The target is LldG, an L-lactate dehydrogenase complex protein from Streptomyces, and the sequence used here may cover just one domain of it. The site is a patch where helical residues meet a loop and part of a strand.

The target sequence: MPESCQDDVVNASEQVGELLGSLLGPREVYVRSGVGSVADLPSEIHALARTAQEEWAAHADERIPEPSPTEVADALQVVDVGSSASLLASLATESLVWSGVMLQDQIHARQVAEQIVSRLGNEATWMTNLKLAPGPLKEVASSPVTRHTFDGVIAGANGDVFAVLLQVGDD

The binder is a 113-residue nanobody, which starts as: QVQLQESGGGLVQPGGSLRLSCAASGTGSPLLLMGWYRQAPGKERELVASITWRGRTNYAESVEGRFTISRDNVKNTLYLQMNSLKPEDTAMYYCRDVYSLSWGQGTQVTVSS

Modelled complex:
Amino acid sequence: MPESCQDDVVNASEQVGELLGSLLGPREVYVRSGVGSVADLPSEIHALARTAQEEWAAHADERIPEPSPTEVADALQVVDVGSSASLLASLATESLVWSGVMLQDQIHARQVAEQIVSRLGNEATWMTNLKLAPGPLKEVASSPVTRHTFDGVIAGANGDVFAVLLQVGDD
Amino acid sequence: QVQLQESGGGLVQPGGSLRLSCAASGTGSPLLLMGWYRQAPGKERELVASITWRGRTNYAESVEGRFTISRDNVKNTLYLQMNSLKPEDTAMYYCRDVYSLSWGQGTQVTVSS
């Protein structure tokens, strides 16, 4: 038997977290990782959304209702593992608010995204709130997961480790 | 625990149709995200289609336009209408409830002349 399965899972989650952390920088991009399964993703996305909303000082006076964890779960669709690295890289780099605006380096984001997807493995479940179509992410329909005017999330889990990247924006 | 039982598989000629069903039991809570997956011999299991509780659907490119996923929330049953079947659709088809980490046992679909 493996000598320390919990330590291996914690180490794997920290490695994914380091990769995700290299995509931080743009004020629009938020990341989260940890120990958990696909069943935890709606709650982990909800928690990340609250962090983003607090940082952007989302105003209470004319509030759009904050999606609950159940509403986040309803917003998500499964995506193919083969598409997940591209979507992760796109959400880290392409502005949801402004057409043609790149938030950070695409080559770096692509390399990191491929490593994250590889580390979670082919049996990972990947999910997004975007209804994927050809073209820029700004033009893609979505189901909201935050109180922001624009949001897009990609999340994956392999039964032990999860990874989440969220882009938010207001116009 | 959520339990899933598939049915409706069988042998069909190319161009034919089949309708798969998946009965869910063991929960009183809504099954927020369900899907059909398939696995051909020697290949990895792949997503075919998924559907949320509210009816929002997603399809693999290889089946879009030919397959229709639906659900009956009163009967707690998931369906896959498979039209214009091709030999490459031959596989074991599995029902999944994503958030409960539950899979059915599978139902075989074989498309051959």
């Amino acid at each position: 038997m493996p000598e320390s399965c919990q330590d291996d899972v914690v180490n794997a989650s920290e490695q994914v977290g380091e990769l995700l952390g290299s995509l931080l920088g743009p004020r629009e991009v938020y990341v989260r990782s940890g120990v958990g399964s696909v069943a935890d993703l709606p709650s982990e996305i909800h928690a990340l959304a609250r962090t983003a909303q607090e940082e952007w000082a989302a105003h209470a006076d004319e509030r759009i209702p904050e999606p609950s964890p159940t509403e986040v779960a309803d917003a998500l669709q499964v995506v193919d593992v083969g598409s997940s690295a591209s979507l992760l890289a796109s959400l880290a780099t392409e502005s949801l608010v402004w057409s043609g605006v790149m938030l950070q380096d695409q080559i770096h984001a692509r390399q990191v995204a491929e490593q994250i997807v590889s580390r979670l493995g082919n049996e990972a479940t990947w999910m997004t709130n975007l209804k994927l179509a050809p073209g820029p992410l700004k033009e893609v329909a979505s189901s909201p997961v935050t109180r922001h005017t624009f949001d897009g999330v990609i999340a994956g889990a392999n039964g032990d480790v999860f990874a989440v990247l969220l882009q938010v924006g207001d116009d | 625990q959520v339990q899933l039982q598939e049915s409706g598989g069988g042998l069909v000629q190319p161009g034919g149709s089949l309708r798969l069903s998946c009965a869910a039991s063991g929960t009183g809570s809504p099954l927020l995200l369900m899907g059909w997956y398939r696995q051909a011999p020697g290949k990895e299991r792949e997503l075919v289609a998924s559907i949320t509780w509210r009816g929002r659907t997603n399809y693999a490119e290889s089946v879009e336009g030919r397959f229709t996923i639906s659900r009956d929330n009163v009967k707690n049953t998931l369906y896959l209408q498979m039209n214009s079947l091709k030999p490459e659709d031959t596989a074991m088809y599995y029902c999944r409830d994503v958030y409960s980490l539950s899979w059915g046992q599978g139902t075989q679909v074989t498309v051959s002349s």

On the target, the helices contribute V38, A39, P42, T70, A73 and D74, the loop L76, Q77 and V78, and the strand M127. Numbering runs sequentially along each chain, with no antibody scheme applied. Every complex here is modeled, and every binding outcome is a prediction, not a measurement.

Each mutant is built on the best design so far, called the reference, and judged against it. Changes are always in the binder. The first reference is the starting design, which the model cannot place on the target with confidence.

Our model estimates that R56S, in CDR2, leaves binding about the same. Neither the long, charged arginine nor the small serine gives a dependable pose, so there are no contacts to compare. The starting design remains the reference.

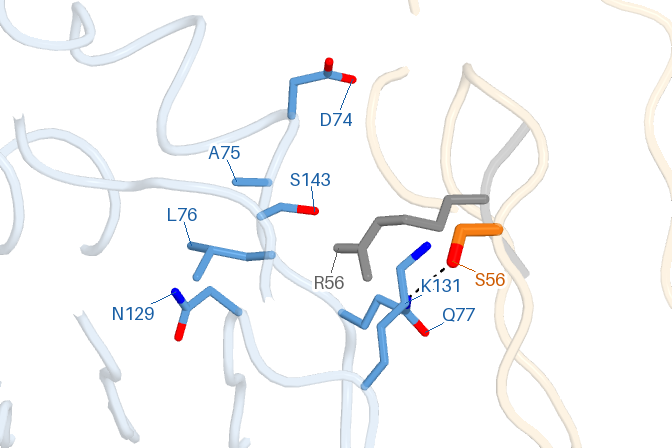
R56S near target D74, Q77 and S143, with the old side chain in gray, the new one in orange and target residues in blue. The close-ups each come from a single predicted structure, whose polar contacts are dashed; the description keeps to bonds found in a majority of the models.

Following L33M, in CDR1, the binder is predicted to bind more strongly. It now takes up a defined position, with M33 resting against the target's L76 and M127. Methionine is hydrophobic like leucine, but longer and unbranched, which may let it fit these two nonpolar side chains better. This mutant becomes the reference.

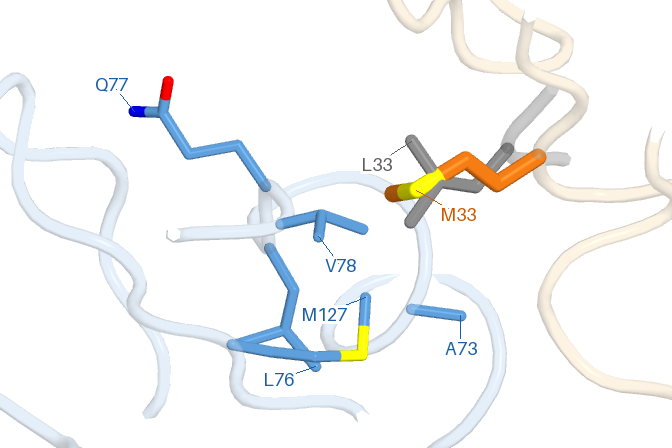
L33M with target L76, M127 and their neighbors.

With Y99E, in CDR3, the binder falls far below the reference in predicted binding. Y99 lies against the target's V38, A39, P42, A73 and M127. It also makes a backbone-to-backbone hydrogen bond with A39 and another hydrogen bond to the backbone of A73. With glutamate, the model no longer settles on a pose. The likely trouble is that a charge is costly to bury among nonpolar side chains, so Y99 stays.

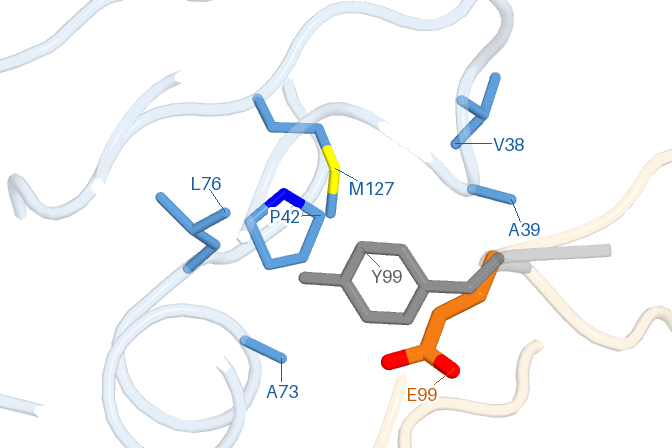
Y99E laid onto the reference's pose, with target V38, A39, P42, A73 and M127.

R56S again, now alongside M33: computed binding is sharply down. The mutant has no reliable placement, although R56 only grazes the target's D74 and S143 in the reference. Such light contacts do not explain so large a drop. The change is discarded.

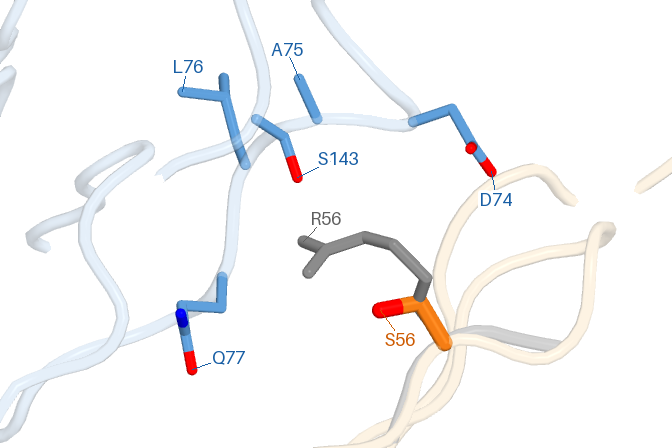
R56S laid onto the reference's pose, near target D74 and S143.

The combination of R54N, N58K and Y99L is a large predicted loss for binding. In the reference, R54 leans on the target's D74 and hydrogen-bonds to it through its own backbone, while N58 touches Q77 and bonds to the backbone of V78. Y99 covers the nonpolar patch. With all three replaced, the pose becomes uncertain, and the blame cannot be assigned to any one change. None is kept.

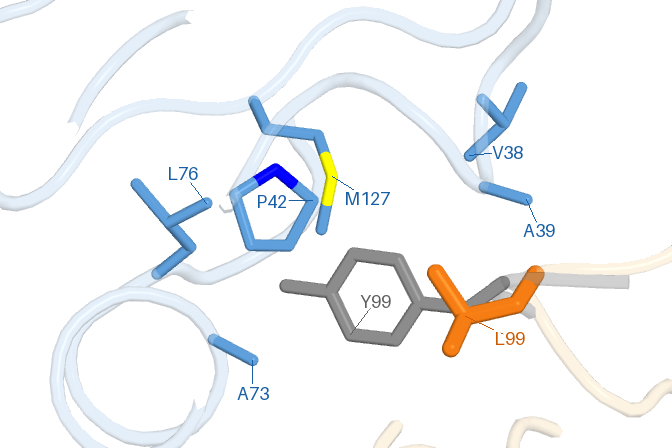
Y99L laid onto the reference's pose, with target V38, A39, P42, A73 and M127.

The predicted effect of V98I with Y99M, both in CDR3, is an improvement. V98 only brushes the target's V38, V78, T125 and M127, whereas isoleucine, one carbon larger, sits firmly against V78. M99 gives up tyrosine's contacts with A73 but keeps V38, P42, M127 and the backbone bond to A39. Elsewhere, the binder's R54 gains a salt bridge with target E71, and its R96 loses a hydrogen bond to T125. A snugger hydrophobic fit may be the reason, though the two changes cannot be separated. Both enter the reference.

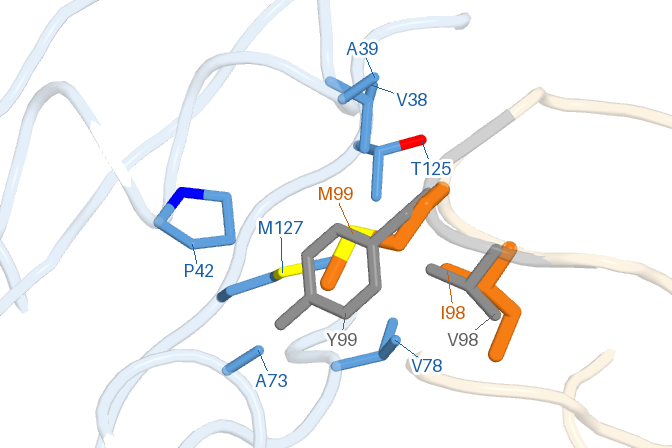
V98I and Y99M with target V38, A39, P42, V78 and M127.

Our model estimates that R54N, N58K and M99V together weaken binding severely. No trustworthy pose remains. The changes remove the arginine that pairs with the target's E71, put a long, charged lysine beside Q77, and shorten the side chain that reaches V38, P42 and M127. Any of these could matter, and the reference stands.

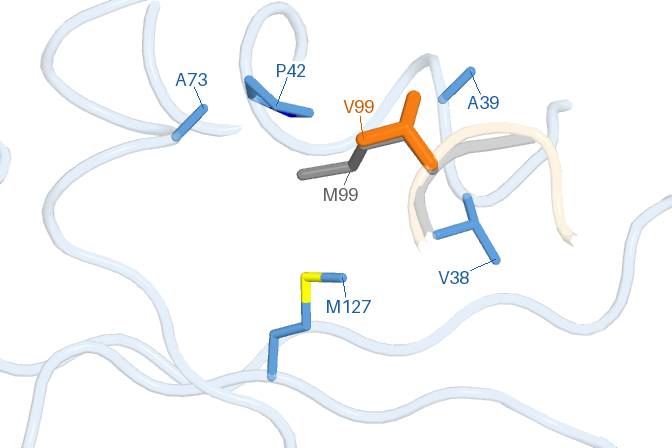
M99V laid onto the reference's pose, with target V38, A39, P42 and M127.

Following M99L alone, the binder is expected to bind more weakly. Leucine keeps the target's V38 and M127 and the backbone bond to A39, and it nestles against A39 too, but it loses P42. Both tyrosine and methionine touch that proline, which suggests that this position needs reach as well as hydrophobicity. M99 stays.

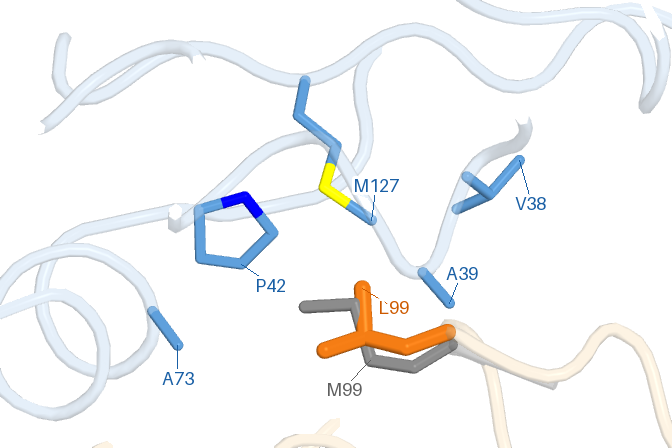
M99L with target V38, A39, P42 and M127.

With R54G, in CDR2, the binder outperforms the reference in predicted binding. The salt bridge to the target's E71 disappears, as does the side-chain contact with D74, and G54 instead hydrogen-bonds to D74 through its backbone. Arginine made such a bond in an earlier reference, so glycine is not required for it, but a more flexible loop may make it with less strain. An exposed salt bridge is also often worth little in water. G54 is carried forward.

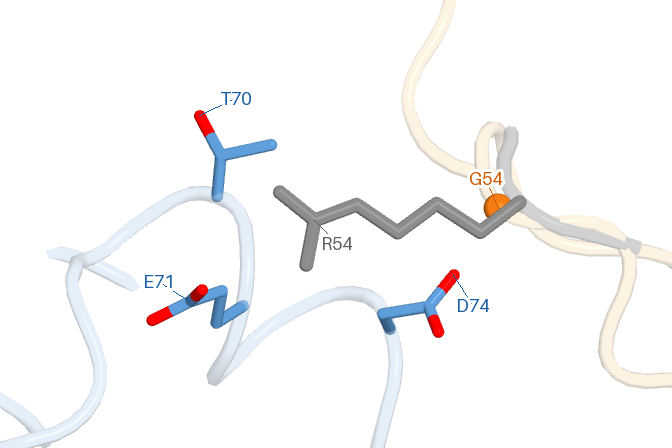
R54G with target T70, E71 and D74.

N58H, also in CDR2: predicted binding is down against the reference. Histidine keeps the contact with the target's Q77 and adds a hydrogen bond to it, while the binder's R96 regains its bond to T125. The contacts look richer, so they do not account for the decline. N58 is retained.

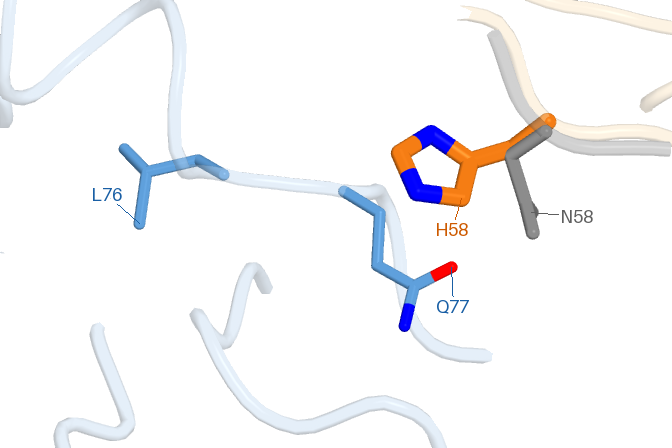
N58H with target L76 and Q77.

The combination of W53Y, R56Y and R96S is a predicted gain for binding. W53 skims the target's D74, and Y53 likewise skims D74 and T70. By this stage R56 hydrogen-bonds to S143 and the backbone of D74, and Y56 trades those bonds for close contact with D74. Neither residue at 96, in CDR3, holds a steady contact. The clearest difference is the ring at 56, but no mutant tests it alone. All three join the reference.

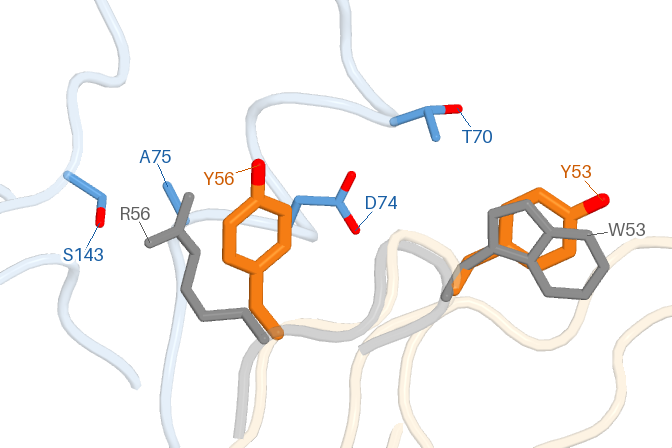
W53Y and R56Y with target T70, D74, A75 and S143.

The computed effect of N58H on this new reference is about neutral. Asparagine and histidine both lie against the target's Q77, this time with no added hydrogen bond. The earlier penalty is gone, which suggests that the effect of histidine depends on the rest of the binder. The reference keeps N58.

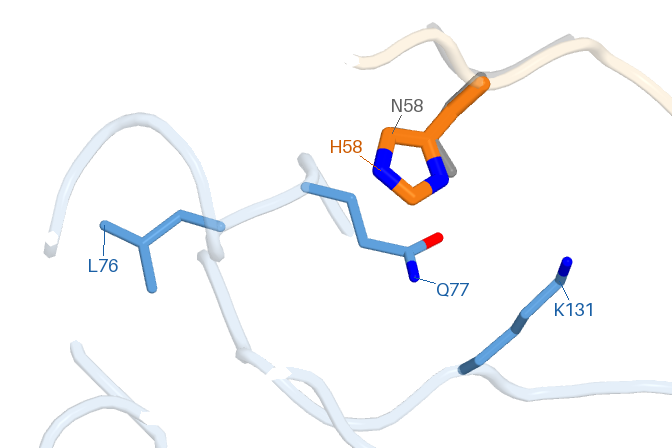
N58H with target L76, Q77 and K131.

Our model estimates that M34L, in CDR1, makes little difference to binding. Although it is next to M33, position 34 has no lasting contact with the target as either residue. This position usually points into a nanobody's core, where one such hydrophobic side chain can often replace another. M34 stays.

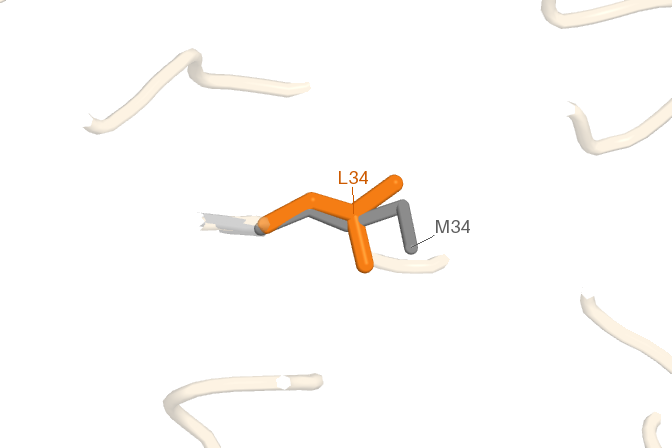
M34L, with no target residue close enough to be drawn.

Following Y56F, T57A, N58H and L101G, the binder is predicted to bind more strongly. F56 keeps tyrosine's contact with the target's D74, suggesting that the ring is enough without the hydroxyl. H58 rests on Q77 as asparagine does, and neither residue at 57 engages the target steadily. In CDR3, G101 gives up leucine's contact with V38. No new side-chain contact at these positions explains the gain, and no single change can claim it. All four are carried forward.

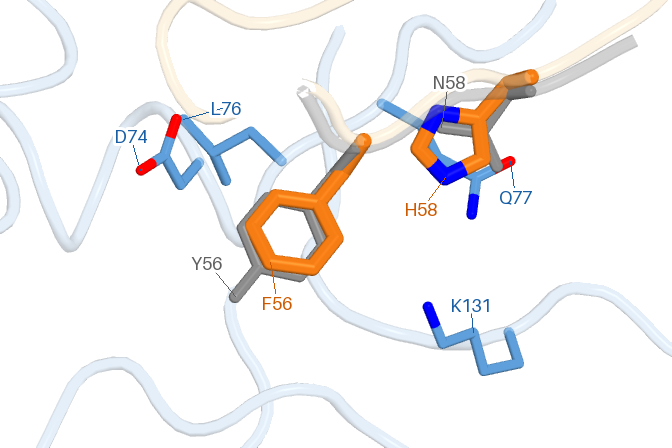
Y56F and N58H with target D74, L76, Q77 and K131.

With M33L, H58N and M99E, the binder drops far below the reference in predicted binding, and its pose can no longer be pinned down. The mutant replaces both methionines that touch the target's M127, along with the histidine on Q77. Leucine at 33 and glutamate at 99 have each appeared in poorly placed designs already, so they are likelier culprits than N58, which earlier references carry. The changes are dropped.

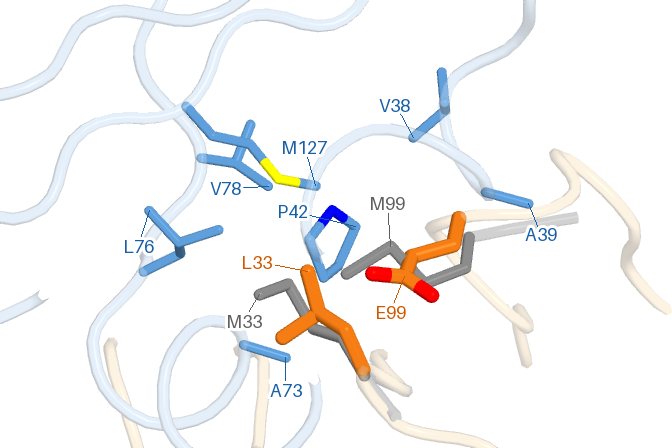
M33L and M99E laid onto the reference's pose, with target V38, P42, L76 and M127.

The best design overall is therefore the reference that emerged from Y56F, T57A, N58H and L101G. It has a confidently modeled interface and is predicted to bind far better than the start, from which it differs by L33M, W53Y, R54G, R56F, T57A, N58H, R96S, V98I, Y99M and L101G.

Its sequence: QVQLQESGGGLVQPGGSLRLSCAASGTGSPLLMMGWYRQAPGKERELVASITYGGFAHYAESVEGRFTISRDNVKNTLYLQMNSLKPEDTAMYYCSDIMSGSWGQGTQVTVSS

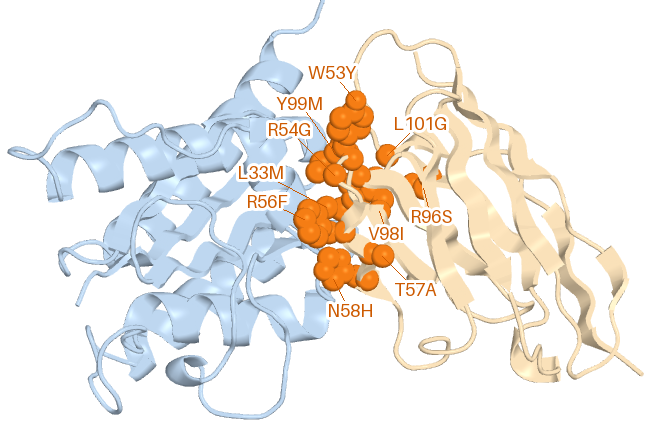
The whole final complex, with the target in pale blue, the binder in pale orange and side chains that differ from the start as orange spheres.

For this target, the predictions favor hydrophobic side chains that fit its nonpolar surface closely. Methionine at binder position 33 covers the target's L76 and M127. Methionine at 99 spans V38, A39, P42 and M127, with a backbone hydrogen bond to A39. The binder's I98 and framework L47 meet V78, and its L32 meets A73.

At the polar edge, the favored design surrounds the target's D74 with hydrogen bonds from binder T52 and the backbone of G54, plus an aromatic ring at 56. Either asparagine or histidine at 58 can lie against Q77, depending on the surrounding changes.

The predictions argue against glutamate or leucine at 99, leucine at 33 and serine at 56. They also disfavor the mutants pairing N54 with K58, though those always carry a change at 99 too. Nor do they reward polar contacts for their own sake: the modeled binder improves on giving up a salt bridge to the target's E71, and worsens in a mutant that gains two hydrogen bonds.